Researcher: The target is a DinB family protein from an unclassified Deinococcus, possibly just one domain of it, and the binder is a nanobody.

Target sequence: MTDTPQHALDGILDILREAVEGGQPGQGTAFLDGTNADGTGNHGLLATLDALSAEQASRDIHGATVAGQARHTAFHLEVVVRWEGGERGPFDWQGSFQPAQVTPEEWDALRTRVRAAYGGLVAFVGT

Starting nanobody: QVQLQESGGGLVQPGGSLRLSCAASGTTIRDSSIGWYRQAPGKERELVASIYPDGYIEYAESVEGRFTISRDNVKNTLYLQMNSLKPEDTAMYYCRDLTTLSWGQGTQVTVSS

Folding the sequences together gives this model.
Amino acid sequence: MTDTPQHALDGILDILREAVEGGQPGQGTAFLDGTNADGTGNHGLLATLDALSAEQASRDIHGATVAGQARHTAFHLEVVVRWEGGERGPFDWQGSFQPAQVTPEEWDALRTRVRAAYGGLVAFVGT
Amino acid sequence: QVQLQESGGGLVQPGGSLRLSCAASGTTIRDSSIGWYRQAPGKERELVASIYPDGYIEYAESVEGRFTISRDNVKNTLYLQMNSLKPEDTAMYYCRDLTTLSWGQGTQVTVSS
């Protein structure tokens, strides 16, 4: 019988993984809608970002861009680890959306940043 | 295993300059969210400056305009150029990967007349 706290943490990690990474085509998921065999359904954050060009990520949609939202998401994930490392702020939540537009090289780097932030959080939580 | 080694600290007069270096191994500075923190005696560690893979840079308000963070991706080294140093900049300075809980040994900066 596994430790009850470890079992609960495994479940939380599975939910986060499904949200960020999505499901596999034709495979079910434990907690969220999966990616269907025909390629429809939930693709997760990382696959969604990878499908966009820098131009698409920079397109203004109702006052926001995908690039700005991705940057803000990375910042949120980073702050969790920074907080656990002893940092208590202030954190510039509003500034974390900027710059809202990216060149292709900046977009590649931003997606790298999102992956690093996610990987750092998963490593921290999953220990 | 990521390892970060700080150097370049020392004793300097007010108004002087120093450049801190952070040599990295086990990771690539270009692809890292990494920054400088400092801890003065009796105070909490605070962010001084950070640089992200996408080129975004943060500075603490207290150092903006005086300090410049930069990286040399060929040497895999992070730098902090500190100009117009003040006694209140006296602290142990650390470089840190912002996605981990690991800290280096630090390098002492002392600004005194």

Where is the site?

Modeller: On a mostly helical surface, with Glu78, Val81 and Arg82 in one stretch, a loop carrying Glu87, and a helix running from Ala109 through Arg113 to Phe124. Numbering is sequential along each chain, without an antibody scheme. All structures here are modelled, and every binding effect is a prediction. Each design builds on the best so far, the template.

Researcher: Which way does binding move with tryptophan in place of the binder's Asp54 and valine in place of Thr100?

Modeller: Sharply downward in the prediction, with no reliable pose. Asp54, in CDR2, forms salt bridges with the target's Arg71 and Arg113 and rests against Ala109 and Leu110, while Thr100, in CDR3, only grazes Val81. Losing the charge is a plausible cause, but the mutations come together.

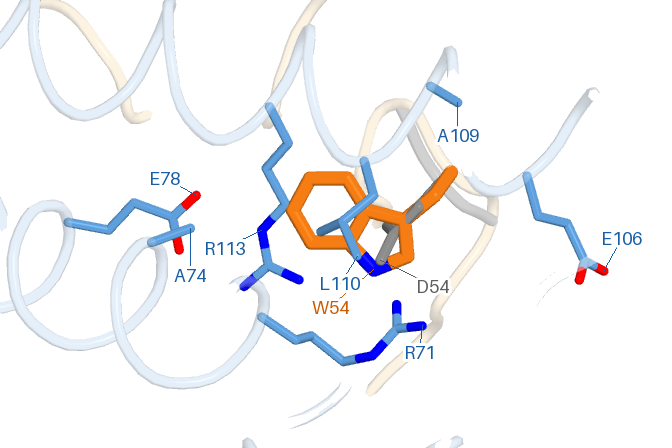
Tryptophan in place of Asp54, overlaid on the template's pose near target Arg71 and Arg113, with the old side chain gray, the new one orange and target residues blue. In every panel, a dashed line is a polar contact in that particular model; the text goes by what most predictions agree on, which may be fewer bonds.

Researcher: Say we put tryptophan in place of Leu98. Gain, loss or no real change?

Modeller: No real change is predicted. This CDR3 leucine skims the target's Glu78, Val81 and Arg82, and tryptophan settles against the last two. The binder's Thr99 gains a backbone hydrogen bond to target Gly120, but its Tyr37 loses one to Glu87, perhaps cancelling the benefit.

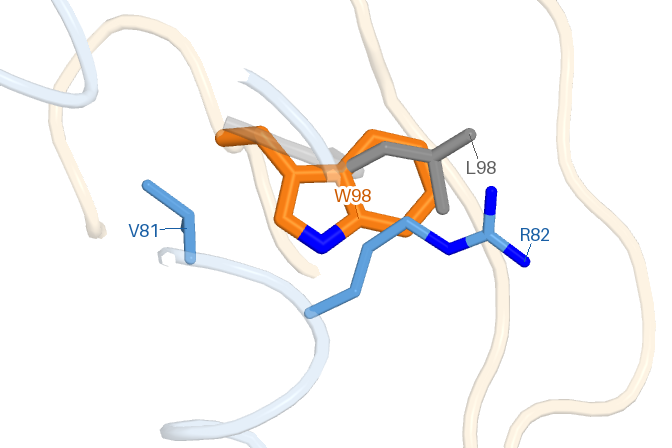
Tryptophan in place of Leu98, with target Val81 and Arg82.

Researcher: Do leucine in place of Asp31 and valine in place of Thr99 weaken or strengthen the grip?

Modeller: They weaken the predicted grip greatly, leaving no dependable pose. Asp31, in CDR1, leans on the target's Thr112, and Thr99, in CDR3, brushes Val81, Ala116, Ala117 and Gly120. Both mutations remove polar groups, but I can't assign the loss to either.

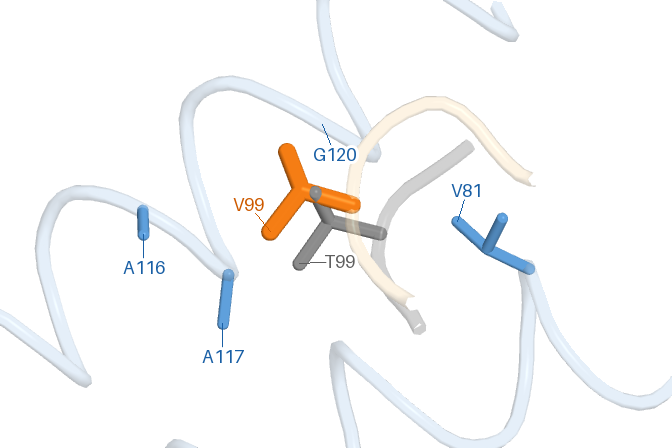
Valine in place of Thr99, overlaid on the template's pose near target Val81, Ala116, Ala117 and Gly120.

Researcher: Where does binding go with tyrosine in place of Ser33?

Modeller: Downward, the models say. This CDR1 serine hydrogen-bonds to the target's Glu78. Tyrosine lies against Glu78 and Arg82 instead, and although the binder's Thr99 gains its backbone bond to Gly120, the design falls behind. A compact polar side chain may suit this charged spot better than a ring.

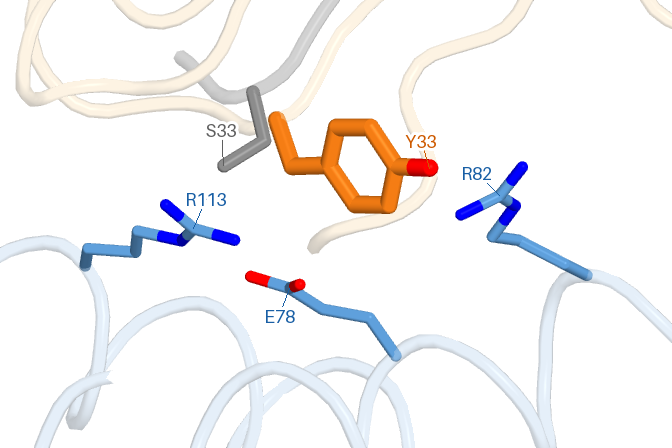
Tyrosine in place of Ser33, with target Glu78, Arg82 and Arg113.

Researcher: Suppose we put arginine in place of Thr100. Gain, loss or neither?

Modeller: Neither, as modelled. Arginine makes the same glancing contact with the target's Val81 as threonine, and its charge finds no partner.

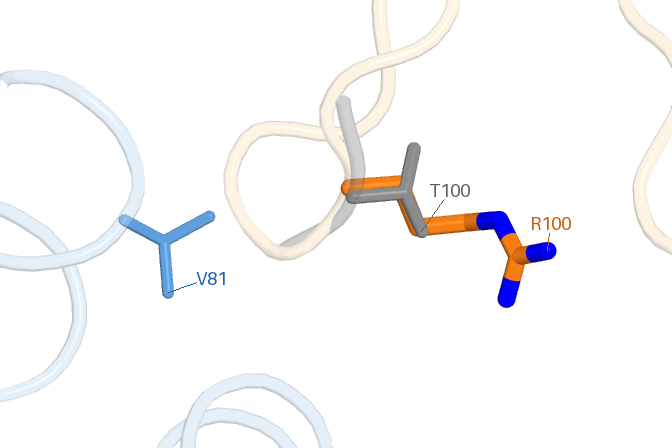
Arginine in place of Thr100, with target Val81.

Researcher: Does phenylalanine in place of Pro53 loosen or tighten the hold?

Modeller: It loosens the predicted hold severely, and no trustworthy pose emerges. Pro53 sits against the target's Arg113 and restricts the CDR2 backbone. A large aromatic ring might crowd the helix or alter the loop's shape.

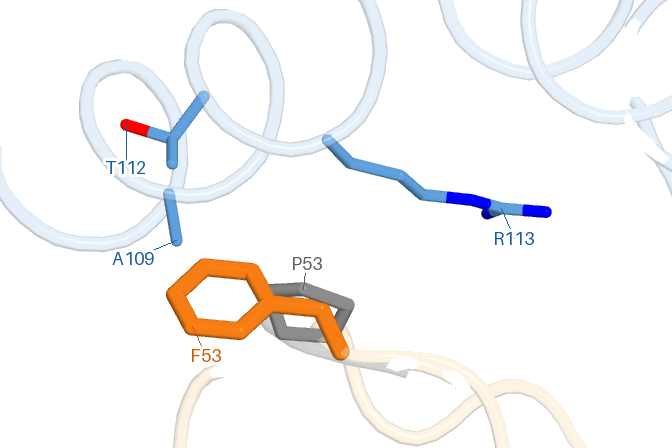
Phenylalanine in place of Pro53, with target Ala109, Thr112 and Arg113.

Researcher: Which direction does binding take with tyrosine in place of Asp54?

Modeller: Steeply downward in the prediction, with the pose uncertain. This time the aspartate changes alone. Tyrosine cannot replace its salt bridges to the target's Arg71 and Arg113, and is much bulkier. Either could explain both aromatic mutations here.

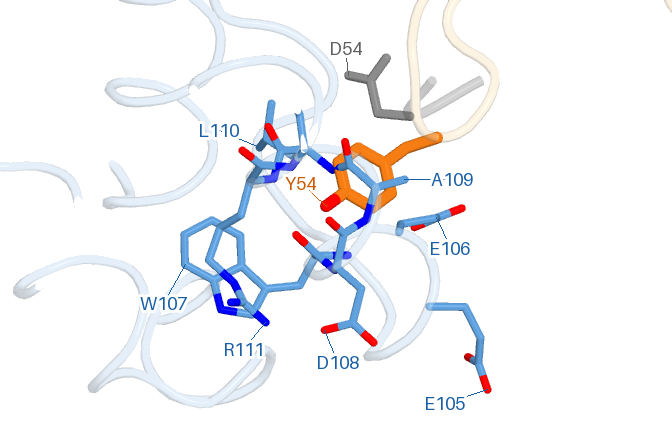
Tyrosine in place of Asp54, overlaid on the template's pose beside the target stretch from Glu105 to Thr112.

Researcher: Say we engineer valine in place of Leu101. Gain, loss or no real change?

Modeller: A predicted gain, and this becomes the template. The CDR3 leucine rests on the target's Phe124, whereas valine also meets Glu84 and Gly85. The binder's Arg96 gains a salt bridge to Glu87, its Tyr37 a hydrogen bond to Arg82, and its Trp103 one to the Gly85 backbone. The shorter side chain may let this face sit closer.

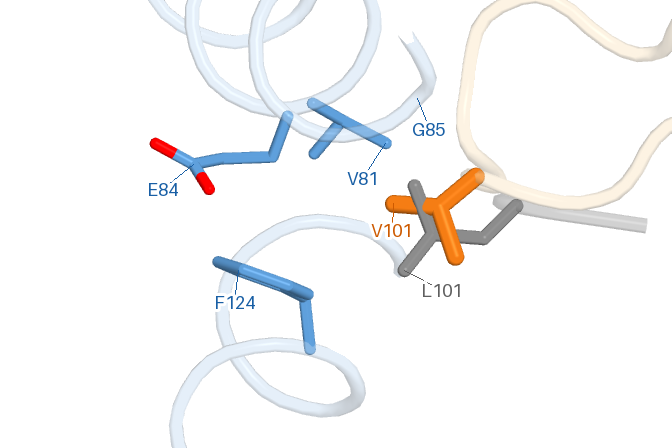
Valine in place of Leu101, with target Val81, Glu84, Gly85 and Phe124.

Researcher: Does glutamate in place of Pro53 weaken or strengthen that template's grip?

Modeller: It weakens the modelled grip drastically, with no settled pose. Proline here lies against the target's Ala109 and Arg113. An acid near arginine sounds attractive, but this may be too tight a spot for a long, charged side chain.

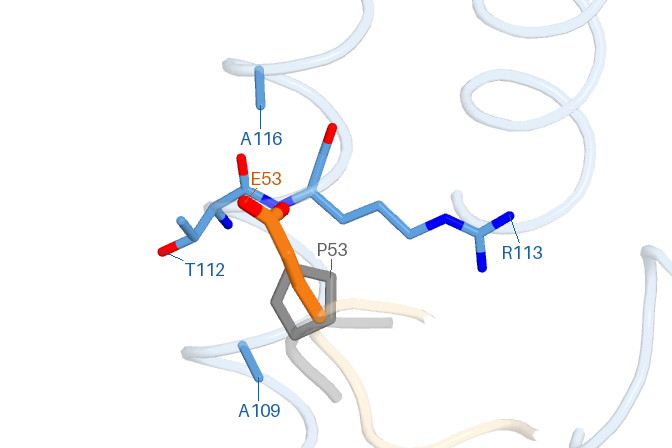
Glutamate in place of Pro53, with target Ala109, Thr112, Arg113 and Ala116.

Researcher: How does binding move with tryptophan in place of Thr100?

Modeller: It stays flat in the prediction. Even this large ring only grazes the target's Val81, as threonine does. Together with the arginine design, that suggests the position points largely away from the interface.

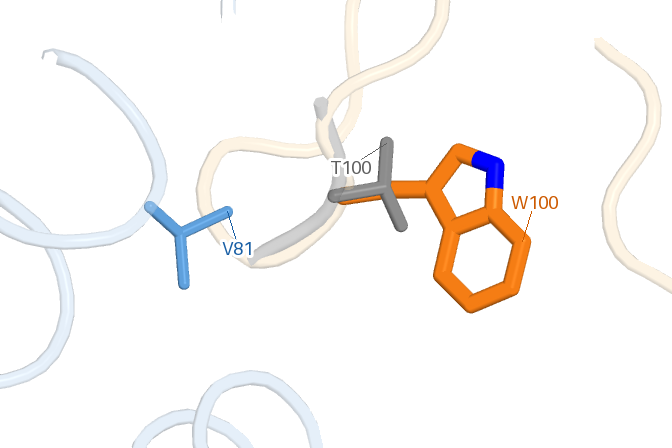
Tryptophan in place of Thr100, with target Val81.

Researcher: Take tyrosine in place of both Pro53 and Val101. Gain, loss or neither?

Modeller: A large predicted loss, without a credible pose. Proline lies against the target's Ala109 and Arg113, and valine against Glu84, Gly85 and Phe124. Either ring could crowd its site. Since phenylalanine at 53 is damaging alone, this says little about tyrosine at 101.

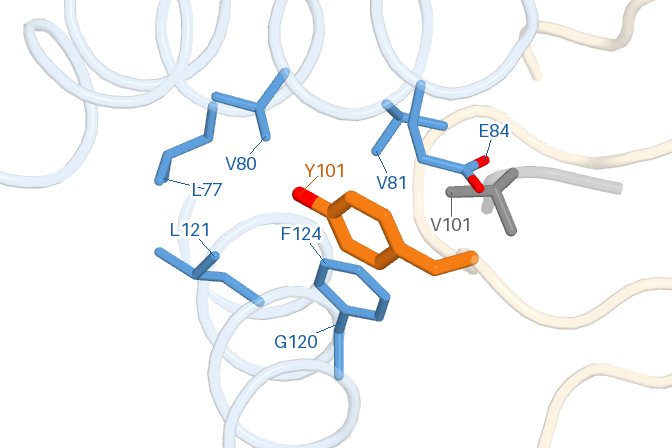
Tyrosine in place of Val101, with target residues including Val81, Glu84, Gly120 and Phe124.

Researcher: Is the grip weaker or stronger with isoleucine in place of Leu98?

Modeller: Essentially unchanged, by prediction. Leucine now rests on the target's Arg82. Isoleucine adds Glu78, and the binder's Trp103 settles against Gly85, without clear benefit. This position seems to tolerate several hydrophobic shapes.

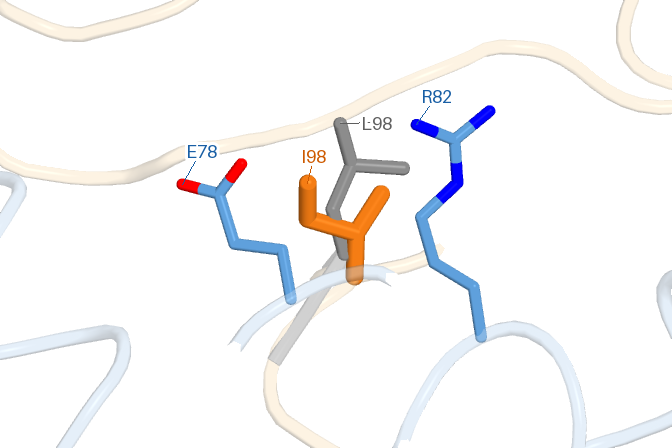
Isoleucine in place of Leu98, with target Glu78 and Arg82.

Researcher: Which way does binding go with asparagine in place of Ser33?

Modeller: Upward in the models, so Asn33 joins Val101 in the template. Yet serine's hydrogen bond to the target's Glu78 gives way to light contact with Glu78 and Ala116. The binder's framework Leu47 now meets Glu87, Pro53 shifts from Ala109 to Thr112, and Asp54 trades packing on Leu110 for Arg113. Its Tyr37 loses the bond to Arg82. The gain may reflect this reseating, as asparagine's own contacts don't explain it.

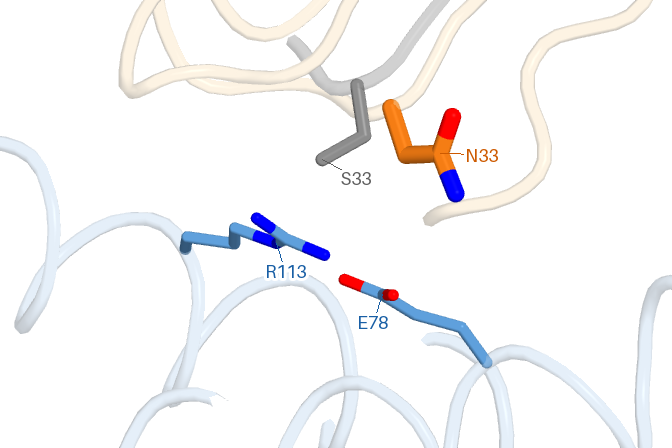
Asparagine in place of Ser33, with target Glu78 and Arg113.

Researcher: Say we put glutamate in place of Pro53 on this template. Gain, loss or no real change?

Modeller: A heavy predicted loss, again with no reliable pose. Proline now sits against the target's Thr112 and Arg113, and the shift apparently makes glutamate no easier to accommodate.

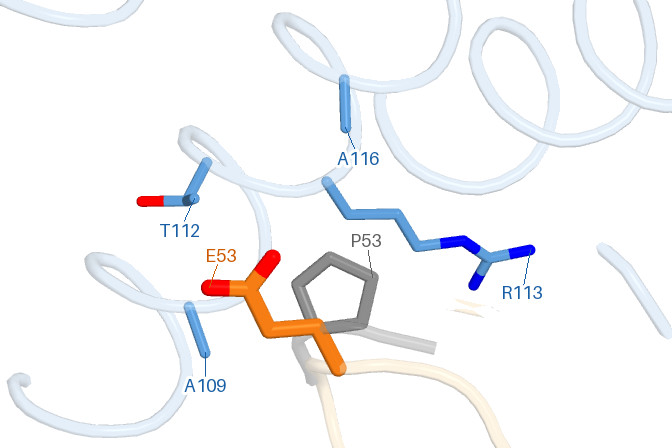
Glutamate in place of Pro53, with target Ala109, Thr112, Arg113 and Ala116.

Researcher: Does alanine in place of Thr99 weaken or strengthen the hold?

Modeller: It weakens the computed hold greatly, leaving the pose unresolved. Threonine rests on the target's Ala116 and makes a backbone-to-backbone hydrogen bond with Gly120. Alanine could still form that bond, so the side chain probably helps seat CDR3. The earlier valine design also lacks the hydroxyl, but carries a second mutation.

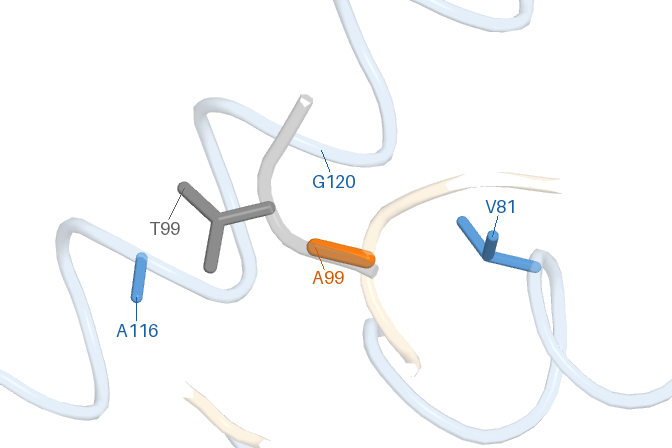
Alanine in place of Thr99, with target Val81, Ala116 and Gly120.

Researcher: Where does binding move with alanine in place of Pro53?

Modeller: Far downward in the prediction, with no convincing pose. Alanine is too small to crowd the target's Thr112 and Arg113, where proline rests, so bulk cannot explain every loss here. In this template, proline's rigidity may help hold CDR2 in shape.

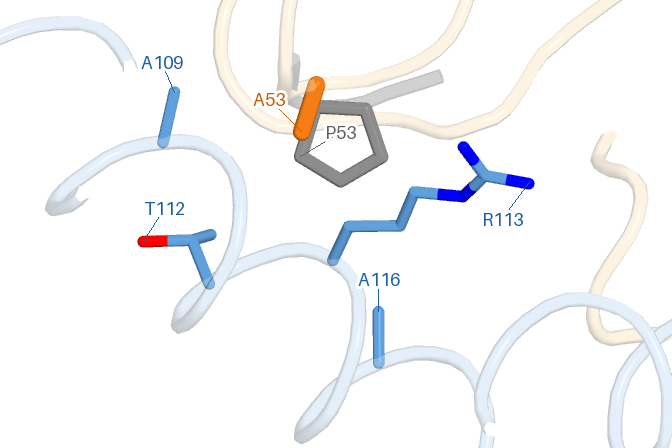
Alanine in place of Pro53, with target Ala109, Thr112, Arg113 and Ala116.

Researcher: Suppose we engineer glutamine in place of Arg96. Gain, loss or neither?

Modeller: A large predicted loss. This CDR3 arginine forms a salt bridge with the target's Glu84 and hydrogen-bonds to the Val81 backbone. Glutamine, shorter and neutral, keeps no lasting contact. The binder's Asn33 gains a hydrogen bond to Glu78, but that seems poor compensation for arginine's reach and charge.

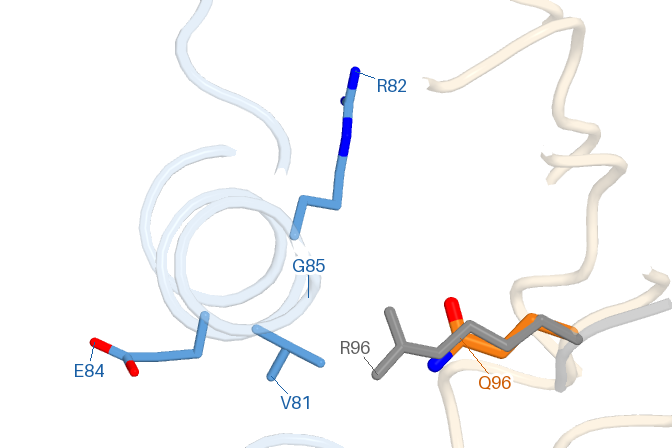
Glutamine in place of Arg96, with target Val81, Arg82, Glu84 and Gly85.

Researcher: Do phenylalanine in place of Tyr52 and alanine in place of Pro53 weaken or strengthen the grip?

Modeller: They strengthen the predicted grip greatly, and both are kept. In CDR2, Tyr52 lies against the target's Glu78 and Arg113 and hydrogen-bonds to Arg82. Phenylalanine gives up that bond and presses against all three, while alanine keeps proline's contacts with Thr112 and Arg113. The binder's Asn33 bonds to Glu78 and its Tyr37 meets Gly85, though its Glu58 comes close to the like-charged Glu87.

Alanine alone is damaging on this same template, so phenylalanine makes the difference in that setting, perhaps because the ring sits better without its hydroxyl. Whether it would help beside proline is unknown.

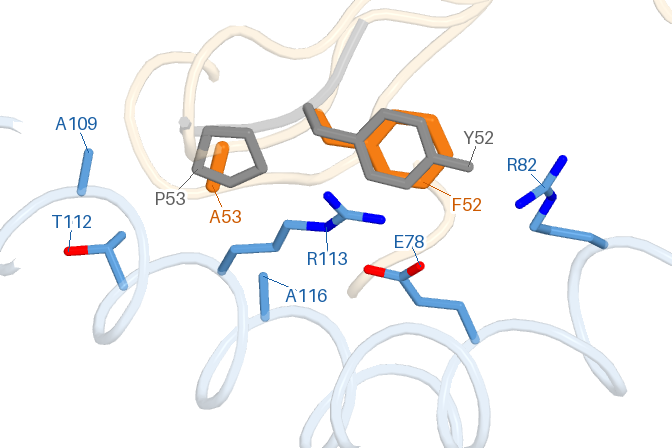
Phenylalanine in place of Tyr52 and alanine in place of Pro53, with target residues including Glu78, Arg82, Thr112 and Arg113.

Researcher: Which design is best overall?

Modeller: That last one, carrying Asn33, Phe52, Ala53 and Val101. It is predicted to bind far better than the start, with a confidently modelled interface.

Final nanobody: QVQLQESGGGLVQPGGSLRLSCAASGTTIRDSNIGWYRQAPGKERELVASIFADGYIEYAESVEGRFTISRDNVKNTLYLQMNSLKPEDTAMYYCRDLTTVSWGQGTQVTVSS

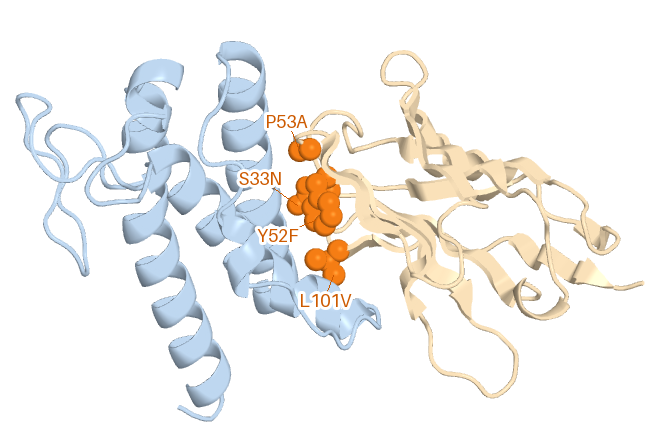
The final complex, with the target pale blue, the binder pale orange and side chains that differ from the start as orange spheres.

Researcher: What does this target want from a binder?

Modeller: The predictions favor complementary charges with compact packing between them. On the binder, that means aspartate at 54 facing the target's Arg113 and arginine at 96 reaching Glu84 and the Val81 backbone. Glu58 also pairs with Arg82, and Tyr37 with Glu87, though neither binder position is varied.

They favor phenylalanine at 52 against Glu78, Arg82 and Arg113, together with alanine at 53; beside tyrosine, only proline holds up among the residues tried. Position 33 suits a small polar residue near Glu78, 99 suits threonine against Ala116 and Gly120, and 101 a compact hydrophobe by Phe124. Positions 98 and 100 tolerate change with little reward. The models argue against aromatic rings at 33, 53 or 54, glutamate at 53, trimming Thr99 and giving up Arg96.